# Designing a minibinder for FAD:protein FMN transferase

The target is FAD:protein FMN transferase from Micrococcales.

Target sequence: MRDTYALALEWRERTHGAFTPHRPDRVLDLSGVVKALAIRDAGAVLDRACRAGSAAWMLAAGGDVLARGTCGDDPWQVGIVDPLDRERVVGVVPLGDDRRAVATSGTAERGEHVWRRADPVFRQVTVVAPDVVTADVLATAVLAGDEQDLAAVTADGSVDVLAFGVDGCVWATPGASAYVTGAEA

Starting binder: EFKIFNTEDLEELLFALLRLDDDDLLRVRIQVGGDEIVLELAQDDDGKFVLVVFSYRRRRRRR

Structure prediction before any mutation:
């Protein structure tokens, strides 16, 4: 628990407060970080167990995915669902060795424990990252923030982000536009 | 068939997965050669969490 809290505070600093474990009502909320750590720990077991056989794997828990290797000859592929129609796939993310994780944060994904601005900008945020903790934290931070928070957390190019605005606009970092099905004319 | 997991690995994997909420859809897919192993978290008749293992061969189109 103490290591989890320290990790959350480190991410609060890195995101300039966009991510925080402290709710405005003074309740400590570590639930998103705990889930990401559980997936990471399960992934470490899978990495160890699958090493000898050179086996590839994918772990999916709700909208959060961690993977290693390829699905046969193809990369593991993760669908991005339409925030307004959960049976519709609007994008596909190929995972590889340098981007092993995807996390999606939004209204219906986890029973919504993410704090909302009084005037939210985004309704769903998908982050593709090297690791699942980074993906989850940044998805939470962007969902809770605005365009400036999106720009700040993505400035170093280490992650890809696809964010769906409440106004229907779609925001994408440079590499993320390729994930969206039918985004081009 | 080959051994991927010993008993300690399975227990550690189950322990890590039990930290997830019950309403998360959980699936692990493992590709080994021409086979796929799928692990799902389930409850047995006594309510204890177990890993259910499915194994199936990917088909070739030449069949």
């Amino acid at each position: 628990m103490r290591d989890t809290y320290a990790l959350a505070l480190e991410w609060r600093e890195r995101t300039h407060g966009a991510f925080t474990p402290h709710r405005p009502d003074r309740v400590l909320d570590l639930s998103g970080v705990v889930k990401a750590l559980a997936i990471r720990d399960a992934g470490a077991v899978l990495d160890r167990a699958c090493r000898a056989g050179s086996a590839a794997w994918m772990l999916a828990a709700g909208g959060d995915v961690l993977a290693r290797g390829t699905c046969g000859d193809d990369p593991w592929q993760v669908g991005i669902v339409d925030p307004l129609d959960r049976e519709r796939v609007v994008g596909v993310v190929p995972l590889g060795d340098d981007r092993r994780a995807v996390a999606t944060s939004g209204t219906a994904e986890r029973g919504e424990h993410v704090w909302r601005r009084a005037d939210p900008v985004f309704r769903q945020v998908t982050v593709v990252a090297p690791d699942v903790v980074t993906a989850d934290v940044l998805a939470t931070a962007v969902l809770a923030g605005d365009e400036q928070d999106l720009a700040a957390v993505t400035a170093d190019g280490s992650v890809d982000v696809l964010a769906f605005g409440v106004d229907g606009c779609v925001w994408a970092t440079p590499g993320a536009s390729a994930y969206v099905t039918g985004a081009e004319a | 068939e080959f051994k991927i997991f010993n008993t300690e690995d399975l227990e550690e994997l189950l322990f890590a997965l039990l930290r997830l909420d019950d309403d998360d859809l959980l699936r692990v897919r493992i590709q080994v050669g021409g086979d796929e192993i799928v692990l799902e978290l389930a409850q047995d008749d006594d309510g204890k969490f177990v890993l259910v293992v499915f194994s199936y061969r990917r088909r070739r189109r030449r069949r």

All structures and binding outcomes here come from computed models of the complex, not from measurements.

## Variant 1

Problem: The starting binder is the first template, the best design so far. Its helix residue A16 rests against target D41 and A42, while its strand residue I30 grazes target L46, C50 and A55 to W57. What do the substitutions A16V and I30Y do?

Solution: Predicted binding is reduced, and the model cannot place the binder reliably. Tyrosine may be too bulky at 30, though valine, which suits helices less than alanine, could also contribute.

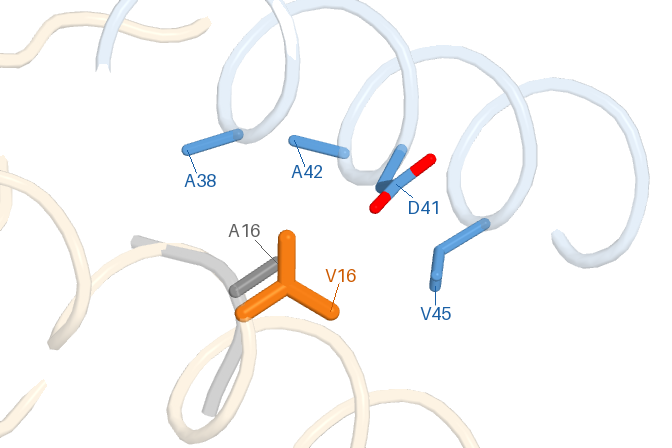
A16V beside target A38, D41, A42 and V45, with the old side chain gray, the new one orange and target residues blue. In every panel, a dashed line is a polar contact in that particular model; the text counts only contacts that most of the models share.

## Variant 2

Problem: Binder A16 lies against target D41 and A42, and strand residue V32 just reaches target A55. How does A16N with V32H fare?

Solution: The modelled interaction gets stronger, and this becomes the template. N16 keeps both neighbors, H32 settles against target A55, and binder L20 gains target I39. Histidine's longer reach may help, but the two substitutions are not tested separately.

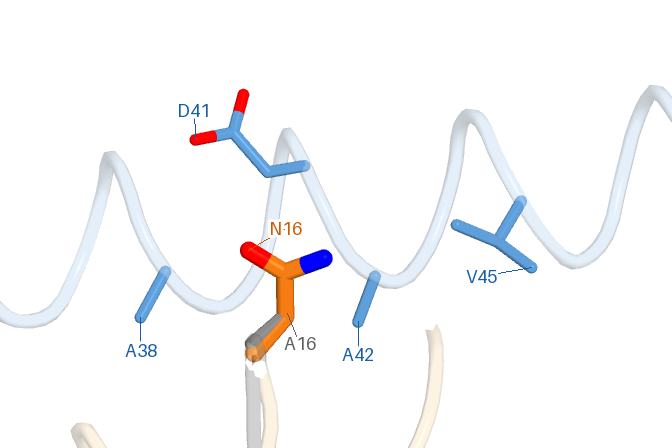
A16N with target A38, D41, A42 and V45.

## Variant 3

Problem: Binder I4 touches target A49 and C50, and N16 touches target D41 and A42. R29 forms a backbone hydrogen bond with target M58 and leans on target W76. What follows from I4A, N16H and R29E?

Solution: Predicted binding is essentially unchanged, so the template stays. A4 only brushes target A49, while H16 keeps its partners. E29 retains both contacts and also packs against target M58, and binder L20 gains target A61. The charge reversal is probably tolerated because strand pairing uses backbone atoms.

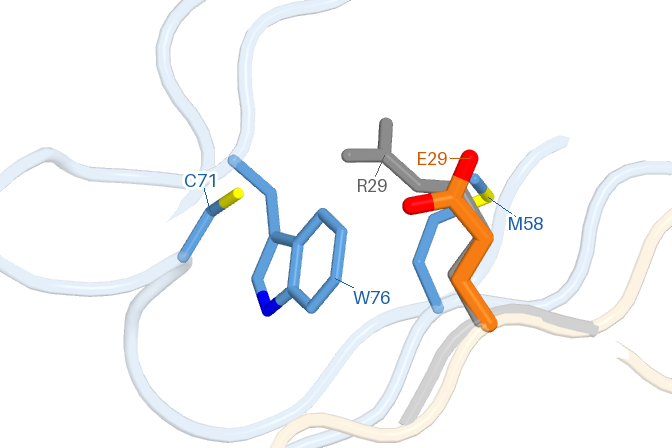
R29E with target M58, C71 and W76.

## Variant 4

Problem: Binder loop residue L20 nestles against target K35, A38 and I39. F2 has no lasting contact, and R58 skims target C71. What happens with F2V, L20E and R58V?

Solution: Predicted affinity falls sharply, with no dependable binding arrangement, and the variant is dropped. Glutamate might seem a match for target K35, but putting a charge against alanine and isoleucine is a plausible cost. The other substitutions may share the blame.

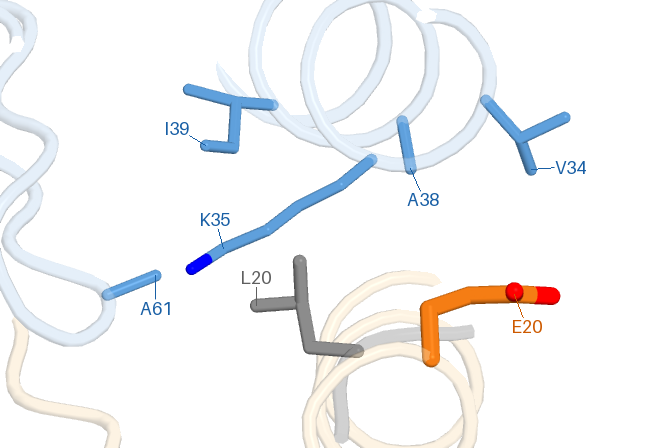
L20E with target V34, K35, A38, I39 and A61.

## Variant 5

Problem: Binder L26, at the start of the pairing strand, lightly touches target L59, A60 and A61. What does L26A do alone?

Solution: The variant is predicted to bind better and becomes the template. A26 grazes the same residues. Binder V28 gains packing on target L59, and D24 trades packing on target A61 for K35, while L25 loses its backbone hydrogen bond to target G62. A smaller side chain may let the strand seat more comfortably.

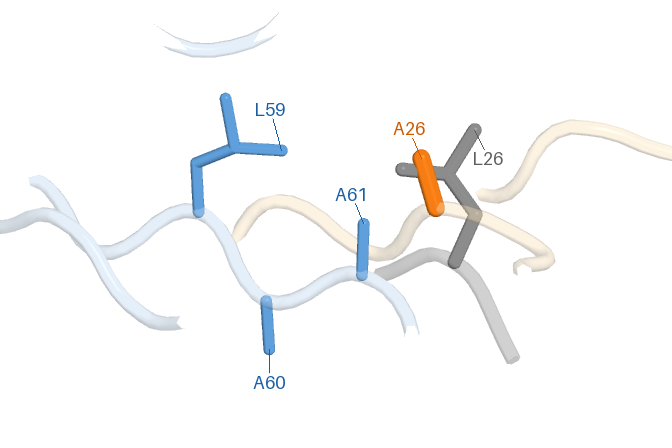
L26A with target L59, A60 and A61.

## Variant 6

Problem: Binder I30 skims target L46, C50 and A55 to W57. Q31 bonds to target A56 through the backbone and touches target C71 and W76. How do I30V and Q31V compare?

Solution: Predicted affinity rises, and both valines are carried forward. V30 no longer reaches target L46, and V31 keeps target A56 and W76 but leaves C71. With no contacts added, the benefit may come from valine's compact shape and its preference for strands.

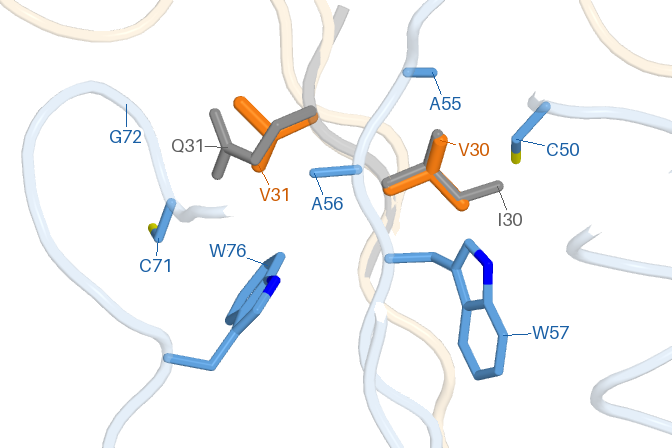
Q31V and I30V with target C50, A55, A56, W57, C71, G72 and W76.

## Variant 7

Problem: Binder E12 packs against target V45 and forms a salt bridge with target R48. D24 bridges to target K35 and touches G62, while V31 meets target A56 and W76. What comes of E12T, D24W and V31I?

Solution: The modelled interaction gets much weaker, and the template stands. Both salt bridges vanish, as does a hydrogen bond from binder H32 to the backbone of target G53. W24 adds target R110 and I31 adds target C71, but extra packing apparently cannot replace these polar contacts.

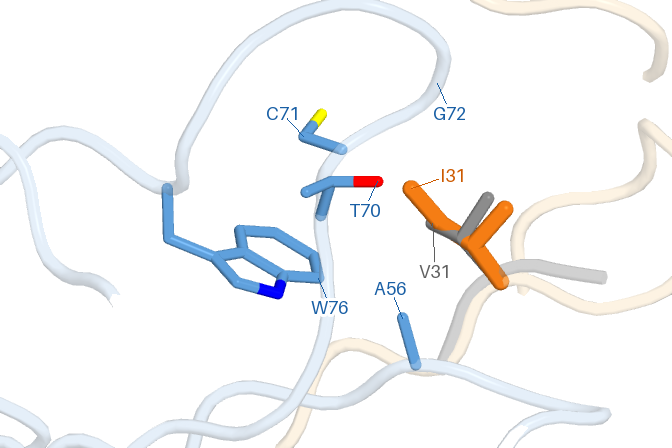
V31I with target A56, T70, C71, G72 and W76.

## Variant 8

Problem: In the binder loop before the strand, D21 has no persistent contact, D24 pairs with target K35 and touches G62, and L25 brushes target A60 to G62. What do D21A, D24E and L25S bring?

Solution: Predicted binding is improved, making this the template. E24 keeps the salt bridge, S25 restores the backbone bond to target G62, and A21 stays clear. Binder L17 gains target A42 as L20 loses target A38. A better loop fit is likely, though no single substitution can be credited.

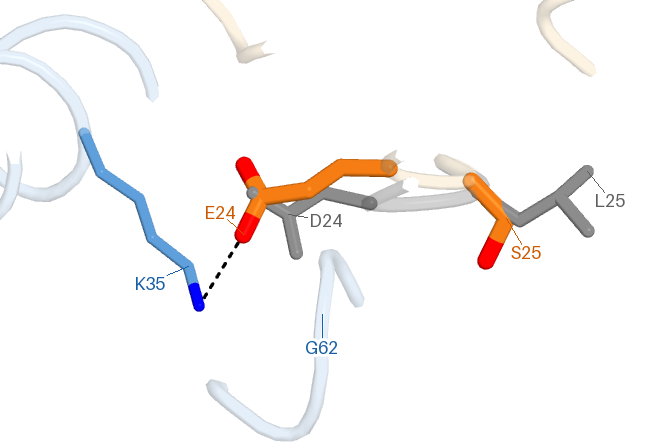
D24E and L25S with target K35 and G62.

## Variant 9

Problem: Binder I4 sits against target A49 and C50, while Y56, on the binder's third strand, makes no regular contact. Do I4V and Y56I matter?

Solution: Predicted affinity holds about level, and neither is kept. V4 covers the same residues, I56 stays off the interface, and binder V30 gains packing on target C50. A smaller nonpolar side chain seems sufficient at 4.

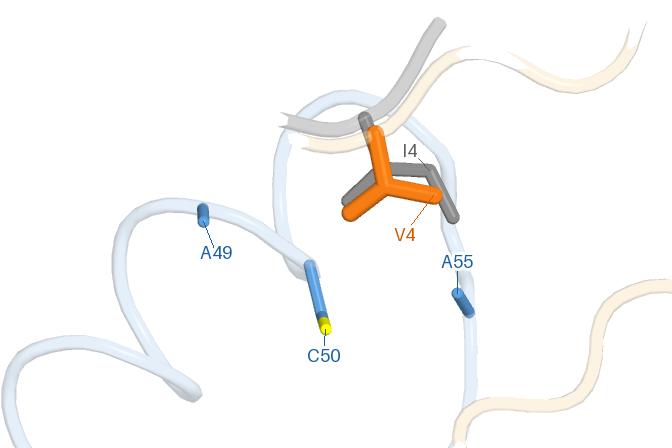
I4V with target A49, C50 and A55.

## Variant 10

Problem: Binder I4 touches target A49 and C50, and V28 packs against target L46 and L59. H32 lies on target A55 and hydrogen-bonds to the backbone of target G53. What is the effect of I4L, V28K and H32W?

Solution: The variant is predicted to bind far worse, with no trustworthy placement, and is discarded. Burying lysine's charge between two leucines is the likeliest cause, although a bulky tryptophan at 32 could also interfere.

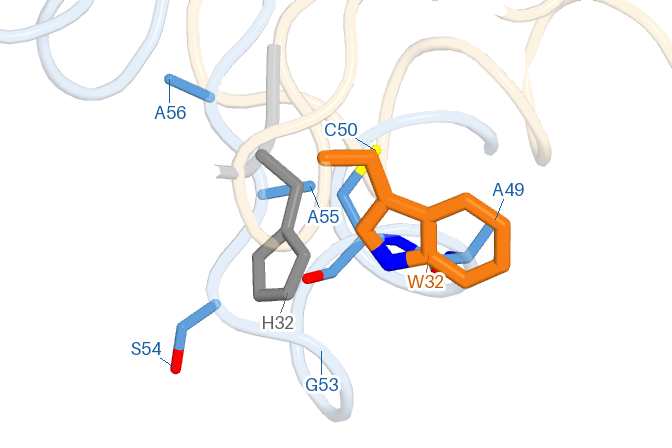
H32W, overlaid on the template's pose, with target A49, C50, G53, S54, A55 and A56.

## Variant 11

Problem: Binder I4 contacts target A49 and C50, and helix residue D9 also rests on target A49. What changes with I4V and D9I?

Solution: Predicted binding stays much the same, as does the template. Both new residues keep the old contacts, and binder H32 gains target S54. Aspartate's charge appears dispensable at 9 in this template.

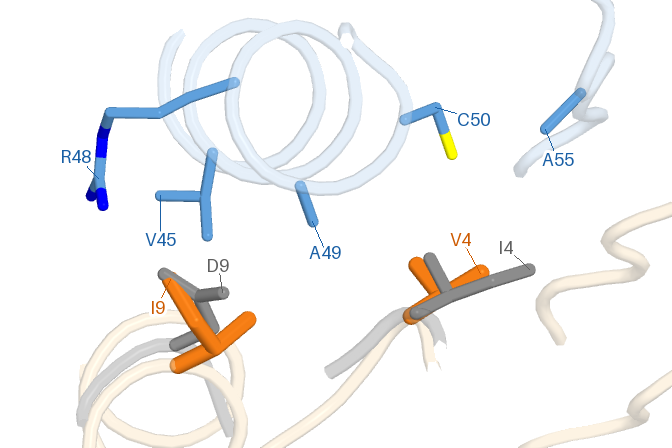
I4V and D9I with target V45, R48, A49, C50 and A55.

## Variant 12

Problem: Binder helix residue L13 packs against target A42 and L46. T7, in the same helix, and D35, in the second strand, have no stable target contacts. How do T7D, L13I and D35L perform?

Solution: The modelled interaction gets stronger, and all three enter the template. I13 shifts to target V45 and L46, while binder D9 leaves target A49. Isoleucine may fit this nonpolar patch better, but D7 and L35, still without contacts, could act through the binder's own fold.

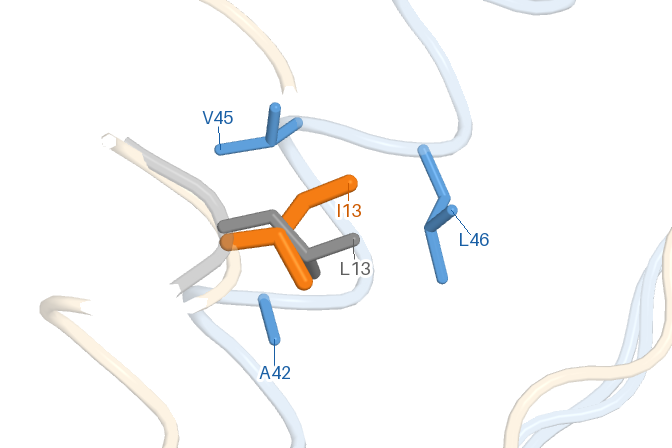
L13I with target A42, V45 and L46.

## Variant 13

Problem: Binder L20 leans on target K35. E24 packs against that lysine, forms a salt bridge with it and hydrogen-bonds to the backbone of target G62. What do L20P and E24D do?

Solution: Predicted affinity falls steeply, so the template remains. D24 loses those contacts and merely grazes target R110. New packing of P20 on target A38, binder A26 on target A61 and binder H32 on target G53 does not compensate. Aspartate may be too short for this loop, or proline may distort it.

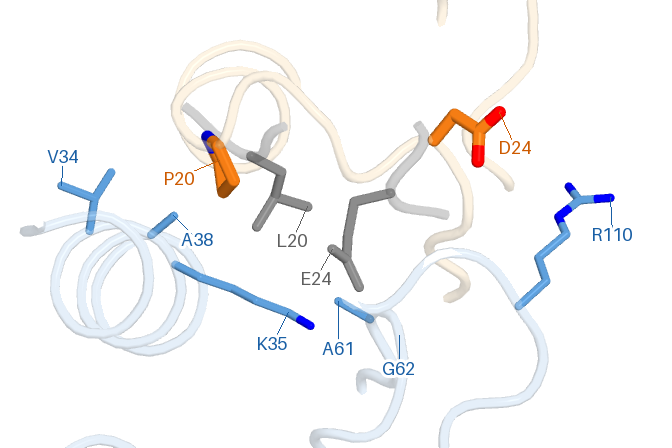
E24D and L20P with target V34, K35, A38, A61, G62 and R110.

## Variant 14

Problem: Binder L17, late in the helix, packs against target A42 and L59. L20 touches target K35, and V30 skims target C50 and A55 to W57. How does L17Y with L20I and V30F fare?

Solution: Predicted binding is greatly reduced, the binder's position becomes uncertain, and nothing is kept. The aromatic rings probably crowd the interface, which fits the result with I30Y, though neither variant isolates position 30.

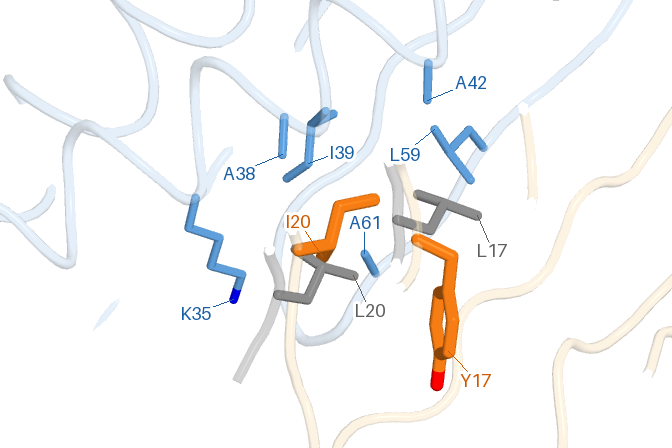
L20I and L17Y with target K35, A38, I39, A42, L59 and A61.

## Variant 15

Problem: Binder N16 lies against target D41 and A42. What does N16H do by itself?

Solution: Predicted binding is about unchanged, and N16 stays. Histidine touches the same pair, suggesting that this site has room for either polar side chain.

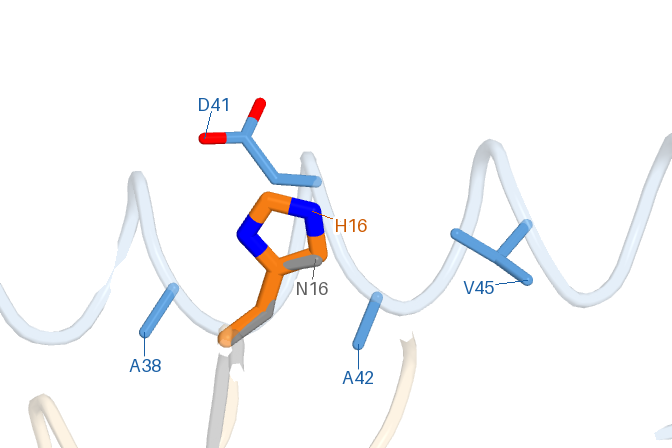
N16H with target A38, D41, A42 and V45.

## Variant 16

Problem: Binder I4 now packs only against target C50, and nearby N6 has no consistent contact. What results from I4V and N6D?

Solution: The modelled interaction is about as strong as before, so the template is retained. V4 keeps target C50, D6 makes no steady contact, and binder F2 gains target G53. Valine again seems to serve as well as isoleucine.

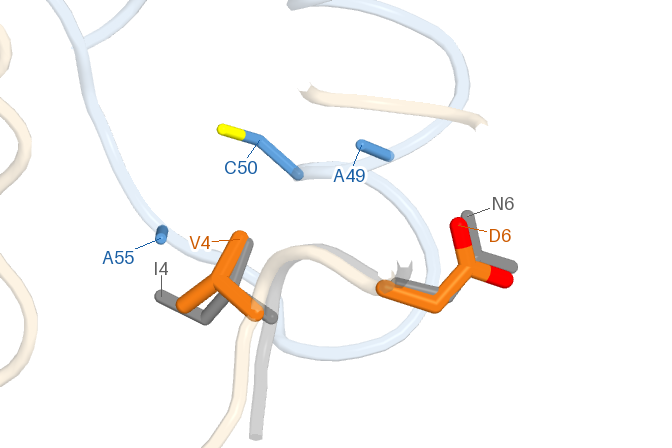
I4V and N6D with target A49, C50 and A55.

## Variant 17

Problem: Binder E24 holds target K35 by a salt bridge and target G62 by a hydrogen bond, while A26 brushes target A60 and A61. What happens with E24D and A26G?

Solution: The variant is predicted to bind much worse and is set aside. G26 keeps its light contacts, but D24 loses both bonds and only skims target K35, G62 and R110. Aspartate formed the salt bridge in earlier templates, so the remodelled loop may need glutamate's reach. Glycine's flexibility could also contribute.

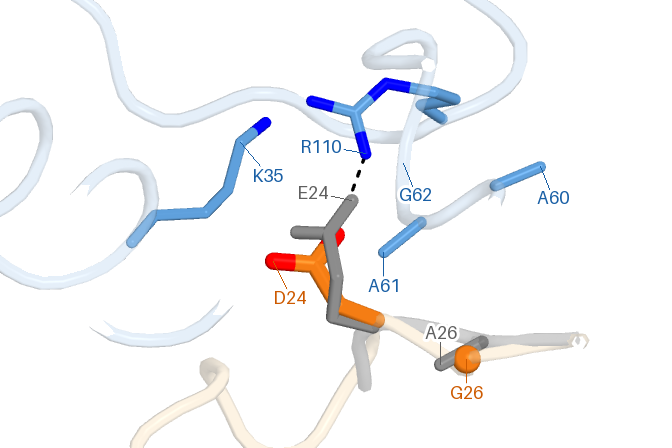
E24D and A26G with target K35, A60, A61, G62 and R110.

## What the predictions favor

The best design is variant 12, which has a confidently modelled interface and is predicted to bind far better than the starting binder.

Final binder: EFKIFNDEDLEEILFNLLRLADDESARVRVVHGGLEIVLELAQDDDGKFVLVVFSYRRRRRRR

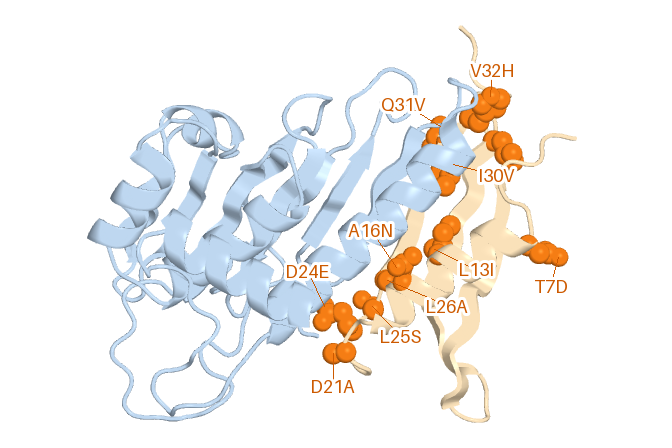
The final complex, with the target pale blue, the binder pale orange and side chains that differ from the start as orange spheres.

The predictions favor a binder strand paired with the target's strand: backbone bonds join binder positions 25, 27, 29 and 31 to target G62, A60, M58 and A56. Compact side chains suit this stretch, with alanine at 26 and valine at 28, 30 and 31. Histidine at 32 covers target S54 and A55.

Nonpolar binder residues F5, I13, L17 and V28 cover the patch formed by target A42, V45, L46, A49 and L59. Around it, binder E12, R19 and E24 pair with the opposite charges of target R48, D41 and K35. Binder positions 4, 9, 16 and 29 tolerate some variety.

The models favor keeping leucine at 20 and, in the final loop, glutamate at 24. They argue against aromatic rings at 17 or 30, a charge at 28, and giving up the acids at 12 and 24. These cautions are inferences, since each comes from variants carrying several substitutions.